Nanobody design against the ParE toxin

The target is the ParE toxin of the type II toxin-antitoxin system parDE from Alphaproteobacteria: MAKLIVSPQAELDTATIVAMLTDTAGTSVAERYRRDFEELFERFTKFPTSGSPRRSLSRYARIGVVAPYVVIYEHRGETVRIVRVLDGRRNITRKLVRE

The starting nanobody, numbered sequentially along its chain: QVQLVESGGGLVQAGGSLRLSCAASGRTDSIEGVGWFRQAPGKERDIVAAILRSGSGTYYADSVKGRFTISRDNAKNTVYLQMNSLKPEDTAVYYCNAVYYDPDTGEDSDSWGQGTQVTVSS

Structure prediction before any mutation:
């Protein structure tokens, strides 16, 4: 299994989304999303190439989906790094994958 | 665009207290969340605490629970980190990061402050 690293920005992205969903849709919905994100991250450790390549973002960038959110990650060697977790209905650019 | 300026760092003896400030300017209405992070030499930046735009949701790393408190003052667009019972292992540069939606570009973004040094002597 690959080593999972969650970037500071992705940690804050996820916390922000869960809190917003708690406020707008309730704790049950927010907790389902939090679990879905965690399950997707775990899946990437088992199947690091399962996300769709997004070379327009970076050489190693891939994406997975917990609709409507997009999880941007990079797979290098035995490491999966979660870069950002963003609303997929928004414009996603190379600026997001700058570290 | 959101700009962040940290302040309040310094040298303090173990057991002491400091309060850090993260003042936000620019399009502060677009901020969705603010986090405090720290980076010791040779290490990655680690999340310390986070507070959400609503002000109701908070997060704390296990290493700081019960000692650190994050809060915000909406009138000043400022997020605070109250650090009590400081230990030498809390020594680091502390950074704030804000995640936000930039309506001018239509893109999700984030901003870092420049950091403030906290040194805890034994």
């Amino acid at each position: 299994m690959a080593k999972l690293i969650v970037s500071p920005q992705a940690e804050l992205d996820t916390a922000t989304i869960v809190a917003m969903l708690t406020d707008t849709a309730g704790t049950s919905v927010a907790e389902r999303y939090r679990r879905d994100f965690e399950e997707l991250f775990e899946r990437f450790t088992k199947f690091p190439t399962s996300g769709s390549p997004r070379r327009s973002l970076s050489r190693y960038a891939r994406i997975g989906v917990v609709a409507p959110y997009v999880v941007i990650y990079e797979h290098r060697g035995e490491t999966v790094r979660i870069v950002r977790v963003l609303d997929g209905r928004r414009n996603i650019t190379r600026k997001l994958v700058r570290e | 665009q959101v700009q962040l300026v940290e302040s309040g760092g310094g040298l303090v003896q173990a057991g002491g207290s400091l309060r850090l400030s993260c003042a936000a300017s620019g399009r502060t209405d677009s901020i969705e969340g603010v986090g405090w992070f720290r980076q010791a030499p040779g290490k990655e930046r680690d999340i310390v605490a986070a507070i959400l735009r609503s002000g109701s949701g908070t997060y704390y790393a296990d290493s700081v629970k019960g000692r650190f408190t994050i809060s915000r003052d909406n009138a000043k667009n400022t997020v605070y980190l109250q650090m009590n019972s400081l230990k030498p292992e809390d020594t680091a540069v502390y950074y704030c990061n804000a995640v936000y939606y930039d309506p001018d570009t239509g893109e999700d973004s984030d901003s870092w402050g420049q950091g403030t040094q906290v040194t805890v002597s034994s």

All structures and effects here come from comparing computed models, and none is measured.

1. What happens when the starting design receives both E32K in CDR1 and D110S in CDR3? The pair is predicted to be tolerated, with little net change, and the starting design remains the parent. The binder loses two salt bridges, from Glu32 to target Arg90 and from Asp110 to target Arg84. Lys32 puts a positive charge near Arg90, while Ser110 only grazes target Gln9. These changes look costly, and the contacts do not explain the even result.

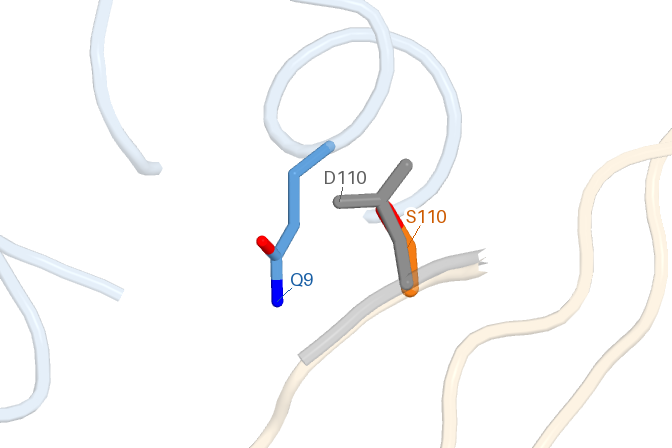
D110S near target Gln9, with the old binder laid onto the new pose, the old side chain in gray, the new one in orange and target residues in blue. In every panel, a dashed line is a polar contact in that particular model; the discussion ignores those that don't recur across predictions.

2. How does E107V in CDR3 fare? It is predicted to destabilize the complex and is dropped. Binder Glu107 rests against target Thr93, whereas the valine variant cannot be placed reliably. A short, branched hydrocarbon may be a poor substitute for a flexible, charged side chain beside this polar loop.

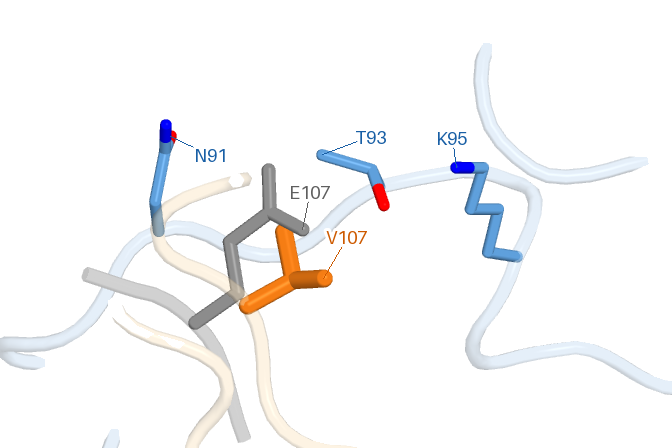
E107V with target Asn91, Thr93 and Lys95.

3. What is the effect of Y101Q, also in CDR3? The score is essentially unchanged, so the parent keeps its tyrosine. The ring of Tyr101 lies against target Arg90, and Gln101 forms a hydrogen bond to the same arginine. One kind of contact apparently compensates for the other.

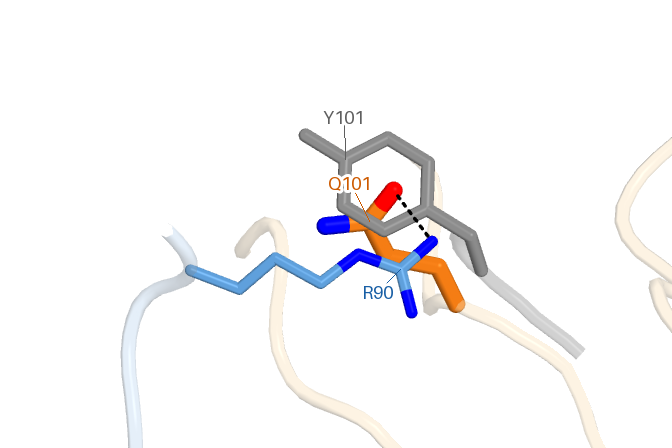
Y101Q with target Arg90.

4. Does the CDR3 replacement D108Q help or hurt? The modelled interaction gets stronger, and this variant becomes the parent. Asp108 touches target Leu86 and forms a salt bridge with Arg90. Gln108 gives up the charge pairing but lies against both residues and hydrogen-bonds to the backbone of target Asp87. Its extra length and ability to donate hydrogen bonds probably suit this loop. Elsewhere, binder Asn97 gains a hydrogen bond to target Gln9, while binder Leu52 loses touch with Thr16.

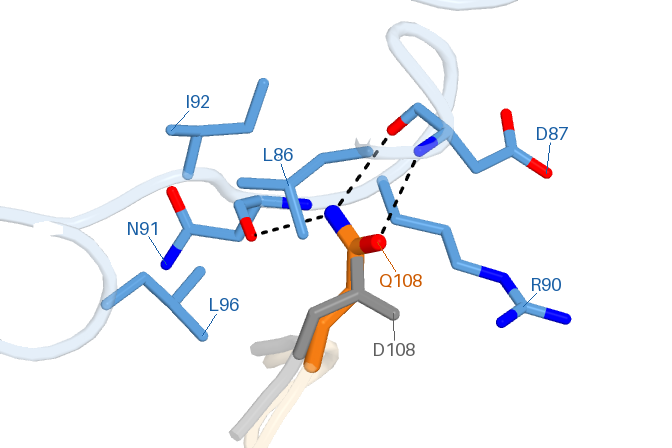
D108Q with target Leu86, Asp87, Arg90 and neighboring residues.

5. What does S56N do in CDR2? It is inferior by the score and is not kept. In the parent, Ser56 hydrogen-bonds to target Asp23, but Asn56 finds no lasting partner. Binder Leu52 regains target Thr16, while the bond from binder Asn97 to Gln9 disappears. The larger amide probably cannot reproduce the geometry of the serine hydroxyl.

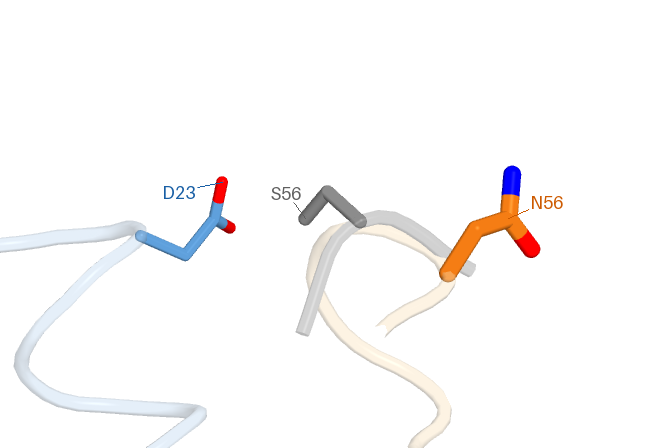
S56N with target Asp23.

6. And what of S56A at the same position? This replacement is predicted to be severely damaging, so serine stays. Alanine removes the hydroxyl that bonds to target Asp23, and the model no longer settles on a trustworthy complex. Together with the previous round, this suggests that neither polarity nor small size is enough alone.

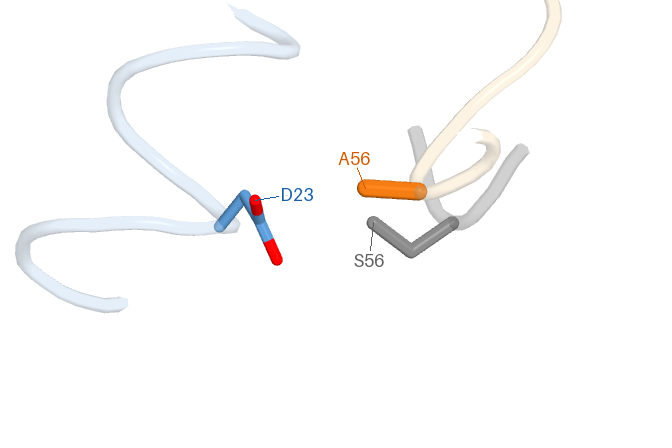
S56A with target Asp23.

7. How does the complex respond to N97L at the base of CDR3? The replacement is predicted to stabilize it greatly and is carried forward. Asn97 hydrogen-bonds to target Gln9 and touches Leu12, whereas Leu97 nestles against Pro8, Gln9 and Leu12. Covering this largely nonpolar helical patch is probably worth more than the lost bond. The binder also shifts: its Leu52 meets target Thr16, its Gly57 backbone bonds to Asp23, and its Gln108 switches its hydrogen bond from the Asp87 backbone to Arg90.

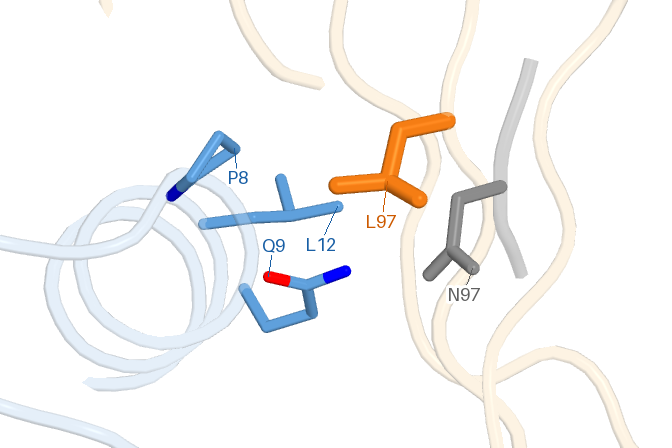
N97L with target Pro8, Gln9 and Leu12.

8. What follows from G35F in CDR1? The modelled interaction gets much weaker, and the variant is discarded. Binder Gly35 only brushes target Leu12, and with phenylalanine there is no dependable binding arrangement. The ring may need space that the target helix already occupies.

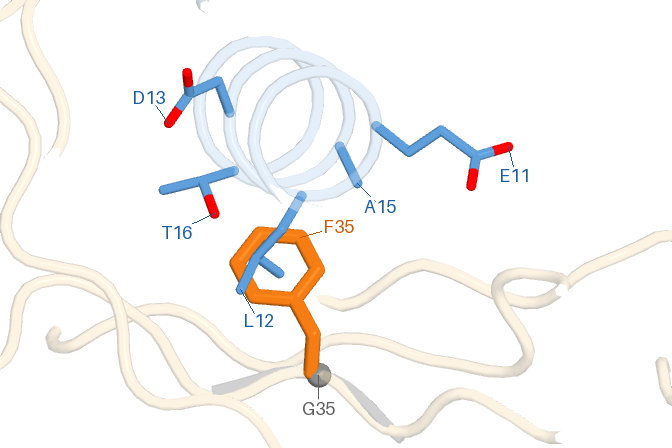
G35F laid onto the parent's pose, with target Leu12, Ala15, Thr16 and their neighbors.

9. How does the smaller replacement G35A compare with the parent? It too is far inferior by the score, and glycine is retained. Just one added methyl group near target Leu12 leaves the pose uncertain. Either the space is very tight or the nanobody needs glycine's backbone freedom here.

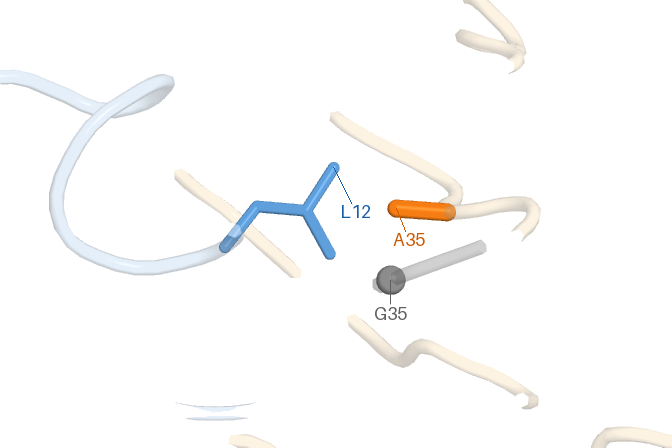
G35A with target Leu12.

10. What is the result of V99G in CDR3? It is predicted to be tolerated without a clear gain, so the parent stands. Val99 presses against target Leu12, which Gly99 hardly reaches. Binder Leu97 also loses target Gln9, binder Glu107 picks up Lys95, and binder Asp46 approaches the similarly charged Glu11. The valine's contact seems dispensable in this setting.

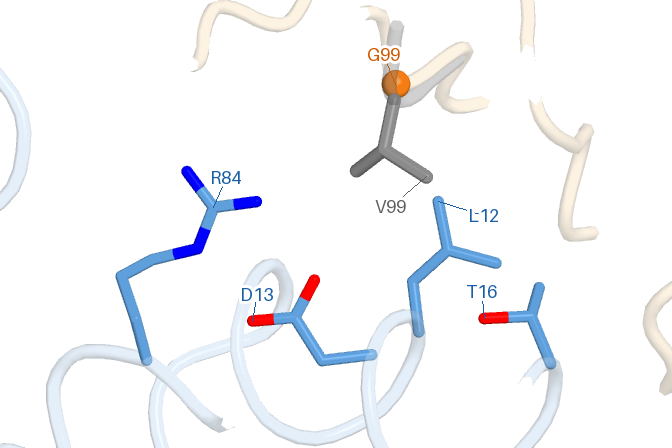
V99G with target Leu12, Asp13, Thr16 and Arg84.

11. Where does D110Q in CDR3 leave the design? It is predicted to destabilize the complex sharply and is set aside. In the current parent, Asp110 touches and hydrogen-bonds to target Gln9, and Gln110 does the same, so the local contacts do not explain the result. Farther away, binder Phe37 loses target Leu12, Leu52 loses Ala19, and the Gly57 backbone loses its bond to Asp23. Binder Asp46 also nears the negative target Glu11. New contacts from binder Tyr59 to target Val18 and binder Asp62 to target Arg34 apparently fail to compensate.

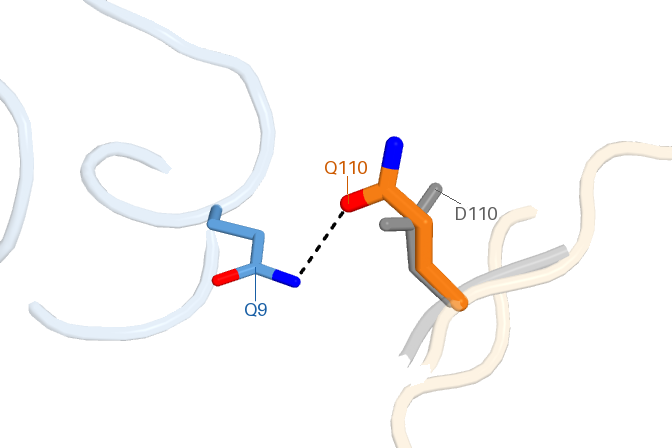
D110Q with target Gln9, the old binder laid onto the new pose.

12. How does Y101N in CDR3 perform? The modelled interaction gets weaker, and tyrosine stays. Asn101 scarcely reaches target Arg90, against which Tyr101 rests. Binder Gln108 also loses its hydrogen bond to Arg90, bonding to the Asn91 backbone instead. Since the longer glutamine is tolerated in round 3, on an earlier parent, reach may matter more than an aromatic ring.

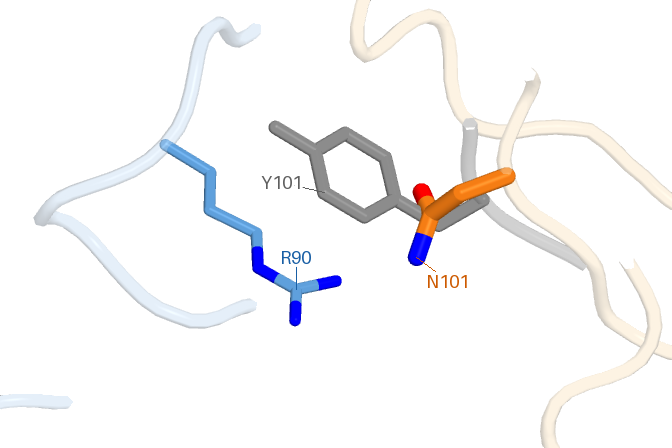
Y101N with target Arg90.

13. What does G35V bring to CDR1? It is predicted to be highly damaging and is not adopted. Replacing the glycine beside target Leu12 again yields no credible pose. Large, small and branched side chains all give this result, which suggests that the position has no room for any of them or depends on glycine's flexibility.

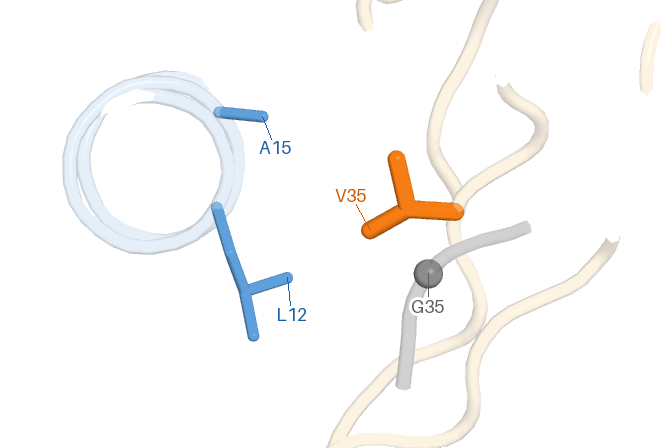
G35V with target Leu12 and Ala15.

14. What happens when G33A in CDR1 is combined with S109G in CDR3? The pair is predicted to be advantageous, and both replacements enter the parent. Gly33 only skims target Leu12 and Thr16, while Ala33 sets its methyl against Thr16. Position 109 remains in marginal contact with target Arg84. Binder Ile47 takes over from Phe37 at target Leu12, and binder Leu52 loses Ala19. Binder Gln108 leaves Leu86 and gains a bond to the Asn91 backbone. Closer packing by alanine or a more flexible CDR3 could each contribute, but neither replacement is tested alone.

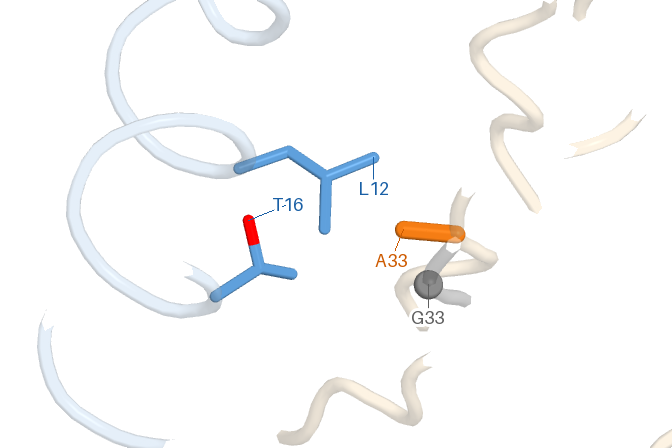
G33A with target Leu12 and Thr16.

15. What is the combined effect of A50D in CDR2 and Y101F in CDR3? The variant is far inferior by the score, and neither replacement is kept. In the parent, Ala50 lightly touches target Leu12, Ala15 and Thr16, and Tyr101 lies against Arg90. The variant has no reliable pose. Burying a charge against the uncharged helix face is a plausible cause, although the lost tyrosine hydroxyl cannot be ruled out.

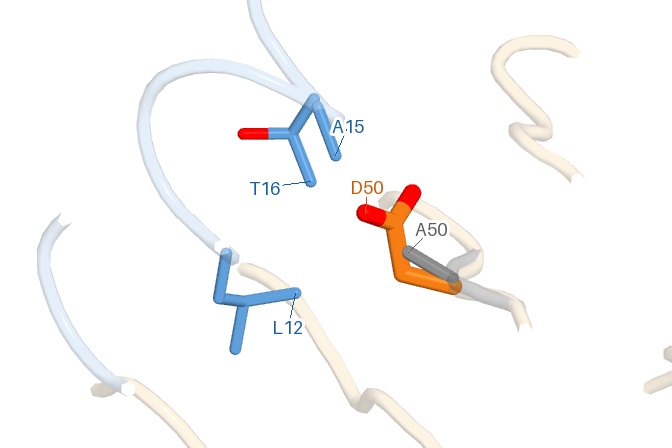
A50D laid onto the parent's pose, with target Leu12, Ala15 and Thr16.

16. How do Q108D and D110E fare together in CDR3? They are predicted to destabilize the complex greatly, so the parent is retained. Gln108 hydrogen-bonds to target Arg90, Thr93 and the Asn91 backbone. Asp108 trades this network for a salt bridge with Arg90, while still touching Leu96. Glu110 stays against target Gln9 but lacks the hydrogen bond made by Asp110. Both losses may matter, and their shares cannot be separated.

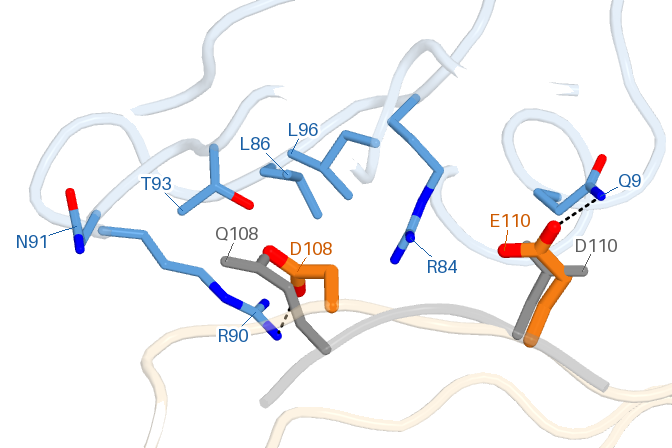
Q108D and D110E with target Gln9, Arg90, Asn91, Thr93 and nearby residues.

The best design is the parent from round 14, carrying G33A, N97L, D108Q and S109G. It is far superior to the start by the score, and its interface is predicted with confidence: QVQLVESGGGLVQAGGSLRLSCAASGRTDSIEAVGWFRQAPGKERDIVAAILRSGSGTYYADSVKGRFTISRDNAKNTVYLQMNSLKPEDTAVYYCLAVYYDPDTGEQGDSWGQGTQVTVSS

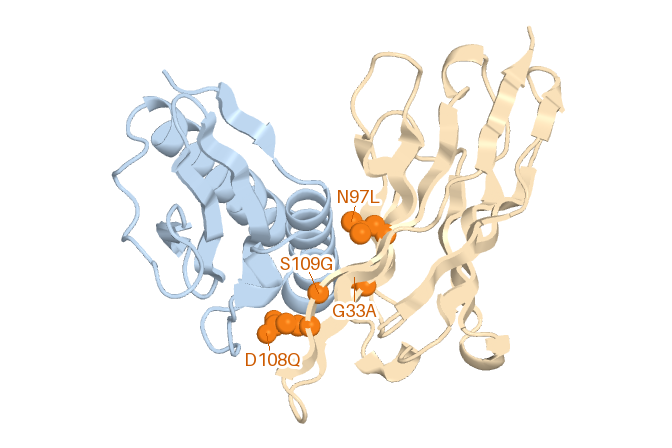
The final complex, with the target in pale blue, the binder in pale orange and the side chains that differ from the start as orange spheres.

The predictions favor a binder that covers the target helix from Pro8 to Met20 with nonpolar side chains. Leu97, against target Pro8, Gln9 and Leu12, gives the clearest gain. Binder Ala33, Phe37, Ile47, Leu52, Tyr59, Val99 and Trp112 complete that surface, although Val99 appears dispensable. Position 35 is best left as glycine, and position 50 is safest small and uncharged.

Around this core, the models favor polar groups of the appropriate length: Ser56 for target Asp23, Asp110 for Gln9, and Gln108 for the loop bearing Arg90, Asn91 and Thr93. Position 101 needs enough reach to meet Arg90, as tyrosine and glutamine have. Binder Glu32 also pairs with that arginine, though its salt bridge does not appear essential. The predictions argue against adding a side chain at 35, removing the hydroxyl at 56, placing valine at 107, lengthening residue 110, or preferring aspartate to glutamine at 108 merely because it offers a salt bridge.